# Tuning a nanobody against D-ribose pyranase

The target was a bacterial D-ribose pyranase: MLKHIDPILSPELLYALRAMGHRHDIAIVDANFPCDGGDDRLIRLDGVDGPRALEAIIGVFPLEEQEPHVAWRMIAENDPAKILPVFKDYASVLEKSEGKPIELTAVEPDNFKDRVRAAHTVVVTGERRFYGGVILRKGVIAPE

The starting nanobody, numbered sequentially along its chain: EVQLVESGGGLVQAGGSLRLSCVASGITYEIPAAAWYRQPPGNERDWVATINSRRTELADSVKGRFTVSRDNAKNTLYLQMNSLEPEDTATYYCWDVTSDIWGQGTLVTVSS

Here is the predicted structure of the unmutated complex.
């Protein structure tokens, strides 16, 4: 274990997070999410739900601040206004981390899948709730 | 404004090759990830290939026949299509993940 580092951040996940550059995306996906096999981007946290994985990741991951959209979720049940409990959990984790509300931009499930394909890193969790994915864009840490 | 313009489409005989280009303009950064999609006549859009900073990924239906590459100095994405089949007939689109912008598309017709 490391000081100030959440213990669920495995060596593989820490490596991926550090290797990500500005404007690279990380996807955190639910246990039912279709992931292509043999993909070396995939990091499995099977015993961890989505909000717990997000909490650990956002604790070390600088969220982008200079773009209009920095976090994405799926539209659930063909209704962009529908707010599922899993979306509330993700929003709560992000707000606590960032000290302000962070919008989860709602996109069609097919667009979300496309964004996961394009992501630098994909974290597969044990999240059992439908539509239980979130994507984050990496920002920068400004010099002092 | 970000714009994507595809080119290189046309009519080709089965077994032939084409190279598609997608030129991005109006951006202030190197594109971290981009993709090619195609829409066959009368059908829904299908994913073809994705390129990001770590790897390229191709749909199973085009593996071994297509390759994707880019030239970051020119902000250009390429799709090399070899051993073309009539089933590859479609309008081909490029997509920039960062800007969420799609090109207008370029038509590829593969004759038997």
């Amino acid at each position: 274990m490391l000081k100030h580092i959440d213990p669920i951040l495995s060596p593989e996940l820490l490596y991926a997070l550090r290797a990500m550059g500005h404007r690279h995306d990380i996807a955190i996906v639910d246990a039912n999410f279709p992931c292509d096999g043999g993909d070396d981007r995939l990091i499995r946290l099977d015993g961890v739900d989505g909000p717990r994985a997000l909490e650990a990741i956002i604790g070390v991951f600088p969220l982008e601040e200079q773009e209009p959209h920095v976090a994405w979720r799926m539209i659930a049940e063909n209704d962009p206004a529908k707010i599922l409990p899993v979306f509330k959990d993700y929003a709560s984790v992000l707000e606590k981390s960032e000290g302000k509300p962070i919008e989860l931009t709602a996109v069609e499930p097919d667009n979300f899948k496309d964004r996961v394909r394009a992501a630098h890193t994909v974290v597969v969790t044990g999240e059992r709730r439908f539509y239980g994915g979130v994507i984050l864009r990496k920002g920068v840490i400004a010099p002092e | 404004e970000v714009q994507l313009v595809e080119s290189g489409g046309g009519l080709v005989q089965a077994g032939g090759s084409l190279r598609l280009s997608c030129v991005a303009s109006g951006i202030t950064y190197e594109i971290p990830a981009a993709a090619w999609y195609r829409q066959p006549p009368g059908n829904e859009r299908d994913w073809v290939a994705t390129i990001n900073s770590r790897r390229t990924e191709l749909a199973d239906s085009v593996k071994g026949r297509f390759t994707v590459s880019r030239d970051n100095a020119k902000n250009t994405l390429y799709l090399q299509m070899n051993s073309l089949e009539p089933e590859d007939t479609a309008t081909y689109y490029c997509w920039d993940v960062t800007s969420d912008i799609w090109g207008q598309g370029t038509l590829v017709t593969v004759s038997s």

All structures and binding outcomes here were predicted by computation, not measured.

## Step 1: P32Y+S53T+D100S

Following P32Y+S53T+D100S, predicted binding was essentially unaltered. Binder P32 had rested against target R23 and H24, while Y32 kept H24 and hydrogen bonded to target D25. Position 53 stayed peripheral, and S100 replaced a salt bridge to target R115 with a hydrogen bond. Gains and losses may have cancelled, and the starting design remained the current lead.

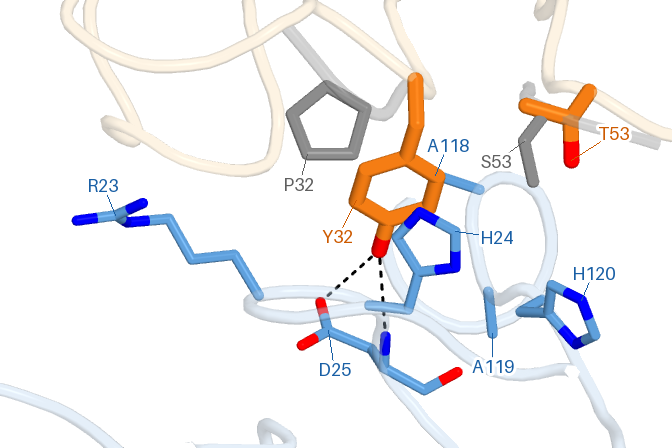
P32Y and S53T near target R23, H24, D25 and H120, with old side chains gray, new ones orange and target residues blue. Here and below, any dashes link polar atoms that lie close in one sampled model; the text goes by what most predictions agree on, which may be fewer bonds.

## Step 2: R54K+R55H

With R54K+R55H, the binder was expected to bind more tightly. In CDR2, R55 had formed a salt bridge with target D39 but also sat close to the positive charge of target R41. H55 gave up the bridge and hydrogen bonded to R41 while still lying against it. K54 kept touching target H120, but lost R41 and the hydrogen bond to the H120 backbone.

Relief of repulsion by a mostly neutral histidine was a plausible explanation, though neither swap was tested alone. This variant became the current lead.

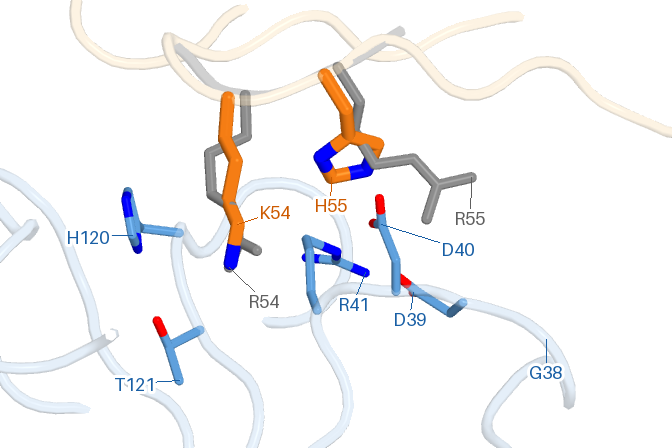
R54K and R55H beside target D39, R41 and H120.

## Step 3: A33M+N52R+D100S

Once A33M+N52R+D100S was in the sequence, predicted affinity was far lower. Binder A33 had sat against target A118, and N52 had hydrogen bonded to the backbone of target A119. The nanobody now docked differently, with M33 on target E98, R52 paired with target E65, and the salt bridge from position 100 gone. The longer side chains may not have fitted the original site.

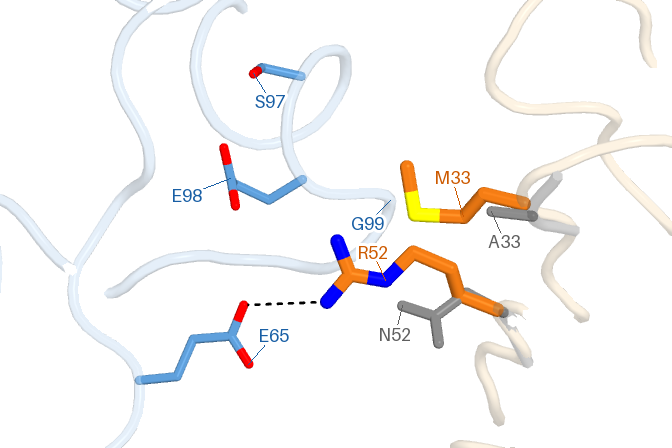
A33M and N52R near target E65 and E98, with the old binder laid onto the new pose.

## Step 4: E57H+W95Y

E57H+W95Y yielded a binder predicted to grip far less firmly than the current lead. Binder E57 had been near the acidic target residues D36 and D39, but had also paired with target R41. W95 in CDR3 had covered target D114 and R115. The variant could not be placed reliably, so losing the charge pair and shrinking the aromatic ring were only possible causes.

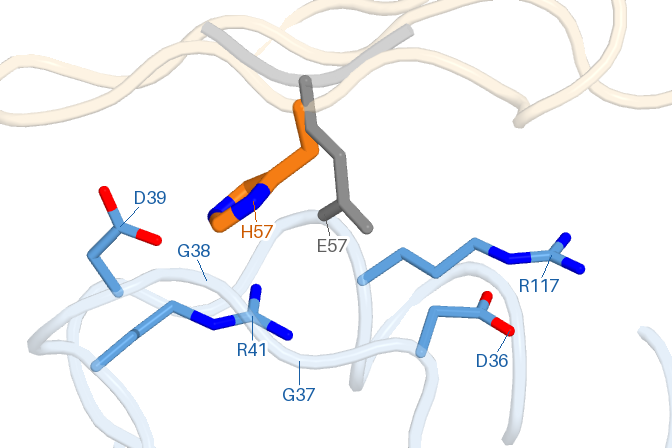
E57H among target D36, D39, R41 and R117.

## Step 5: Y29F+P32V+H55R

Following Y29F+P32V+H55R, computed binding was reduced. F29 lay against target R23 as the tyrosine had, and position 32 shifted from target R23 to H24. Restoring R55 recovered the salt bridge to target D39, but exchanged the hydrogen bond to target R41 for neighboring positive charges. That fitted the reading of step 2, although the CDR1 swaps could also have contributed.

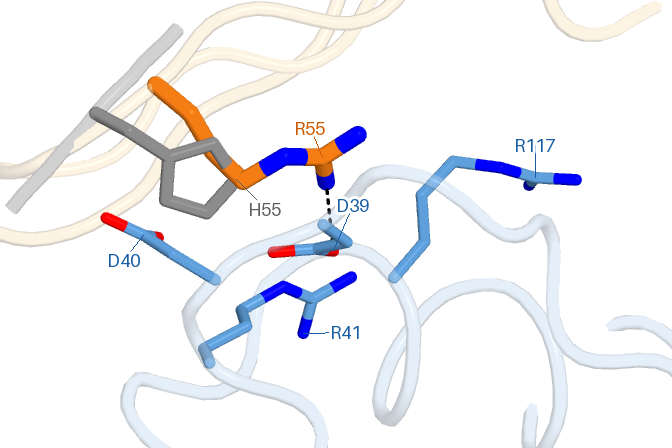
H55R next to target D39, D40 and R41.

## Step 6: P32I+K54R

With P32I+K54R, the nanobody was expected to bind more tightly. In the current lead, P32 had touched only target R23, whereas isoleucine reached H24 too. Returning to arginine at 54 added target R41 to the existing H120 contact, and binder E57 settled against target R117.

Both swaps widened the packing, which probably helped, since even charged residues offer flat faces and aliphatic stems to lean on. The new current lead differed from the start by P32I+R55H.

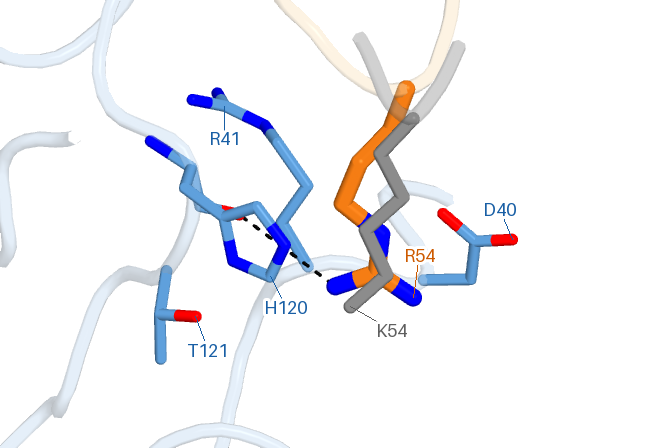
K54R alongside target R41 and H120.

## Step 7: T50F+N52Y

Once T50F+N52Y was in place, modelled affinity was much lower. Binder T50 had fitted against target R117 and A118, while N52 had only grazed that area. No dependable pose emerged. Aromatic rings may have been too bulky where CDR2 approached the target helix.

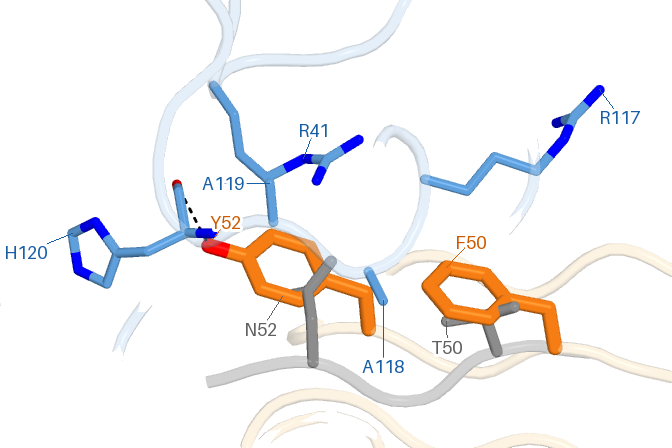
T50F and N52Y by target R117, A118 and A119.

## Step 8: I32N+A33L

I32N+A33L gave a binder computed to hold the target much less firmly than the current lead. Binder I32 had leaned on target R23 and H24, and A33 on target A118. With no trustworthy pose, the new contacts were unknown. A polar amide at 32 could have weakened the packing, or leucine could have overfilled the space at 33.

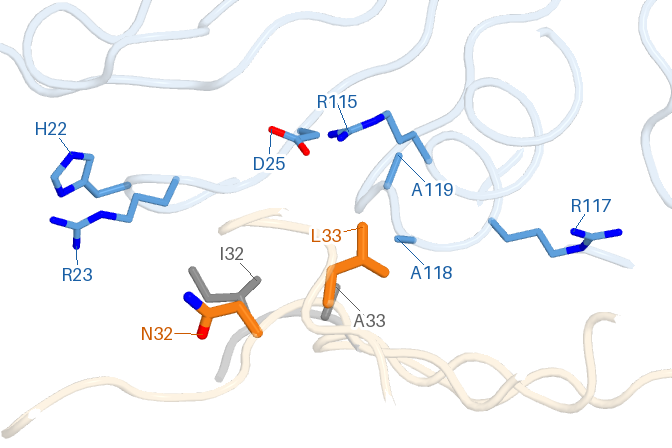
I32N and A33L near target R23 and A118, with the variant laid onto the earlier design's pose.

## Step 9: A33V+T50V

Following A33V+T50V, predicted binding was sharply reduced. Both valines kept their predecessors' partners, target A118 for position 33 and target R117 and A118 for position 50. The losses appeared elsewhere: binder Y29 and I32 came off target R23, and E57 came off R117. Extra bulk at 33 or the missing hydroxyl at 50 may have shifted the binder, conservative as the swaps looked.

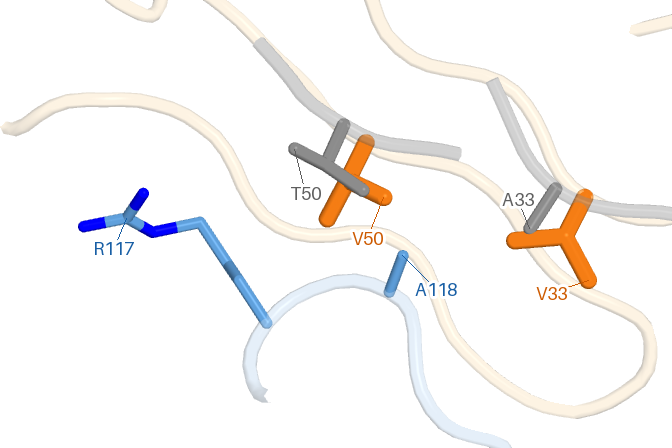
A33V and T50V facing target R117 and A118.

## Step 10: I32F+A33P

With I32F+A33P, the binder was expected to bind far less tightly. F32 gained a backbone hydrogen bond to target R23 but left H24, and P33 touched target R137 instead of A118. Binder T98 picked up hydrogen bonds, yet T50, R54 and H55 lost their packing against target R117, H120 and R41, respectively. Reshaping CDR1 apparently loosened CDR2.

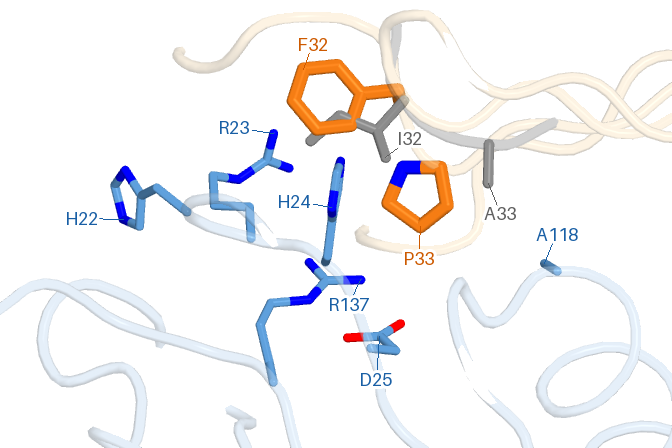
I32F and A33P with target R23, H24, A118 and R137.

## Step 11: W95Q+D100S

Once W95Q+D100S was introduced, predicted affinity was far lower. Q95 made no lasting contact where tryptophan had covered target D114 and R115, and S100 only brushed its former salt bridge partner, R115. New polar contacts elsewhere did not compensate. Because D100S had been tolerated in step 1, albeit with different companions, losing the broad indole ring was the likelier cause.

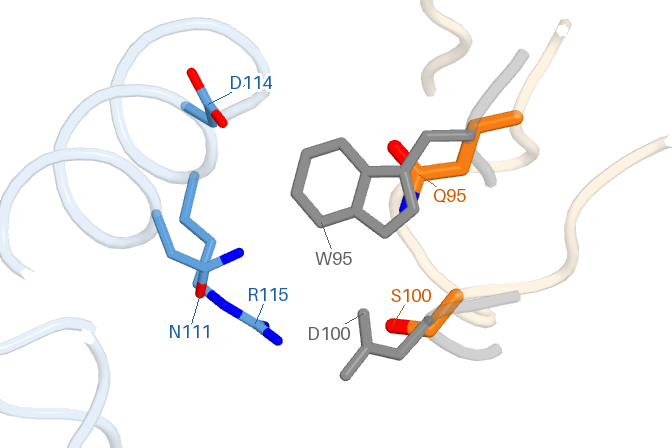
W95Q and D100S opposite target N111, D114 and R115.

## Step 12: S53A+V97P

S53A+V97P produced a binder with a much weaker predicted grip than the current lead. A53 lost only faint contacts with target H24 and H120, and P97 still met target A118 as valine had. The contacts did not explain the drop, though proline might have strained the CDR3 backbone.

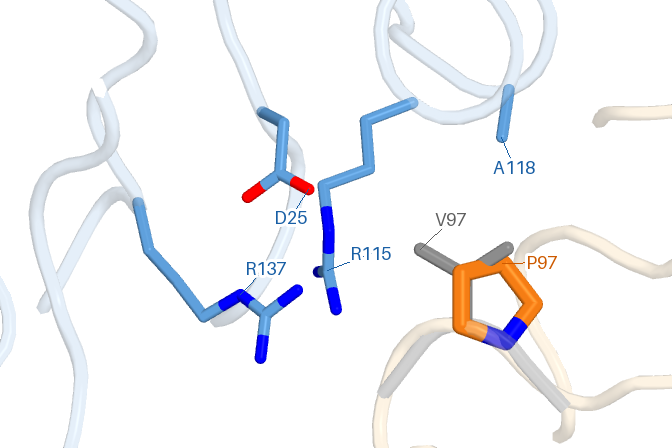
V97P near target R115, A118 and R137.

## Step 13: Y29W+I32L+A33V

Following Y29W+I32L+A33V, modelled binding was greatly reduced. These CDR1 positions had together contacted target R23, H24 and A118, and the variant found no convincing placement. A33V was shared with step 9, which again suggested crowding near A118 without clearing the other swaps.

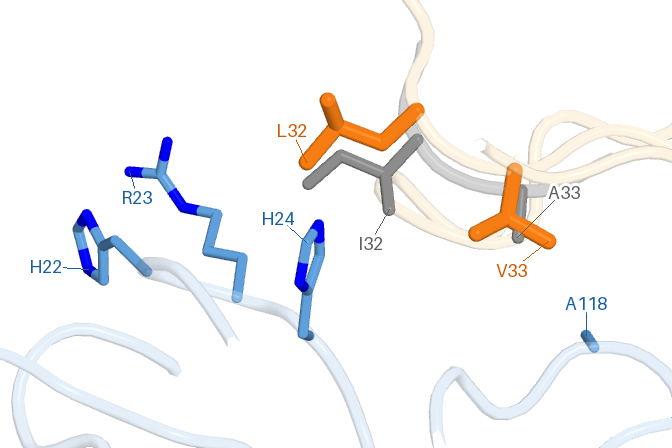
I32L and A33V beside target R23, H24 and A118.

## Step 14: N52Y+H55E+D100W

With N52Y+H55E+D100W, the nanobody was expected to bind much less tightly. Binder N52 had lightly touched the region around target A118, H55 had lain against target R41, and D100 had paired with target R115. Glutamate might seem a natural partner for R41, but the pose was too uncertain to tell. Bulk at 52, as in step 7, or the lost charge at 100 could have dominated.

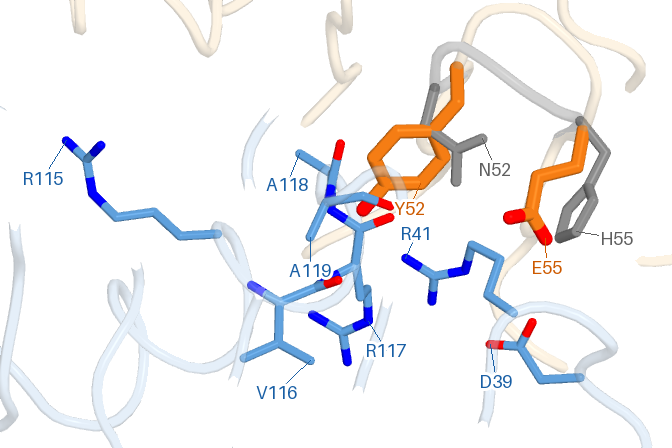
N52Y and H55E near target D39, R41 and A118, with the variant laid onto the earlier design's pose.

## Step 15: Y29P+S53H+T56S

Once Y29P+S53H+T56S was in the sequence, predicted affinity was higher. H53 rested against target H120, which serine had scarcely reached. P29 gave up the tyrosine's contact with target R23, and position 56 had no persistent contact before or after. Elsewhere, binder E57 gained a salt bridge to target R117 and moved clear of target D36. V97 reached target R115, while Y37 lost its packing against target D114.

The added ring at 53 and better charge pairing at 57 were plausible contributors, but no swap was isolated. All three were carried forward.

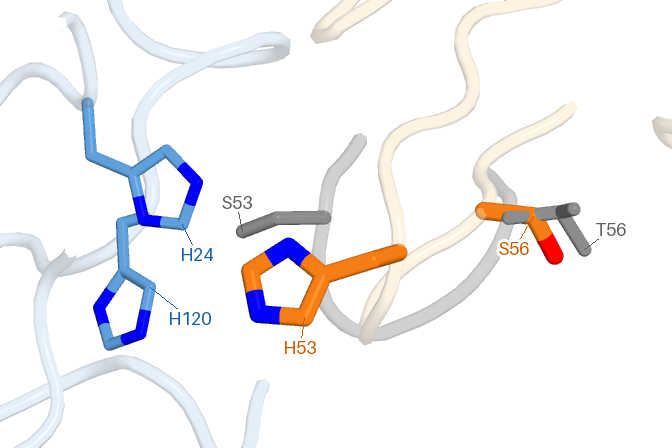
S53H and T56S with target H24 and H120.

## The resulting design

The best design came from step 15 and carried Y29P+P32I+S53H+R55H+T56S relative to the start. Its predicted binding was far better than the starting nanobody's, and its interface was modelled with confidence.

Its sequence was: EVQLVESGGGLVQAGGSLRLSCVASGITPEIIAAAWYRQPPGNERDWVATINHRHSELADSVKGRFTVSRDNAKNTLYLQMNSLEPEDTATYYCWDVTSDIWGQGTLVTVSS

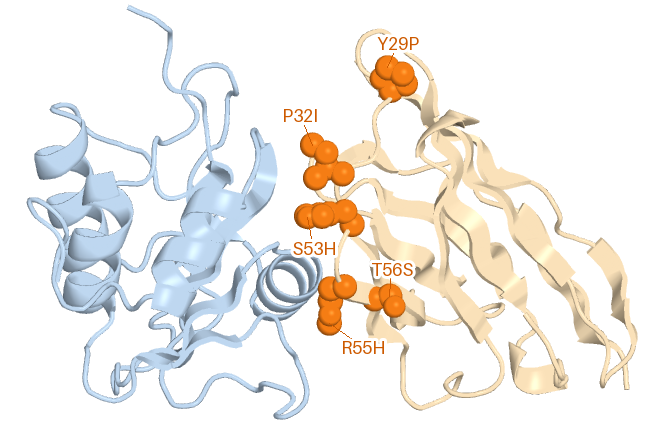
The whole final complex, with the target pale blue, the binder pale orange and the side chains that differ from the start as orange spheres.

## What this target wants from a binder

The predictions favored small side chains against the target helix around R117 and A118, namely binder A33, T50 and N52, the last hydrogen bonding to the target backbone. Every variant that enlarged one of these fared far worse, though always with other swaps present.

Around target D114 and R115, the favored design kept a broad aromatic at W95, a compact hydrophobe at V97 and an acid at D100, although serine at 100 was tolerated once. Framework Y37 and W47 met target D114 and R117, and T98 made a backbone hydrogen bond to target R137, but none of these three was varied.

Near target R41 and H120, the models preferred side chains able to both pack and hydrogen bond, as in binder H53, R54 and H55, with acidic E57 paired to target R117. Isoleucine at 32 suited target R23, while the aromatic at 29 appeared dispensable. The predictions argued against bulk at 33, 50 or 52, proline at 33 or 97, a smaller residue at 95, and a positive charge at 55 beside target R41.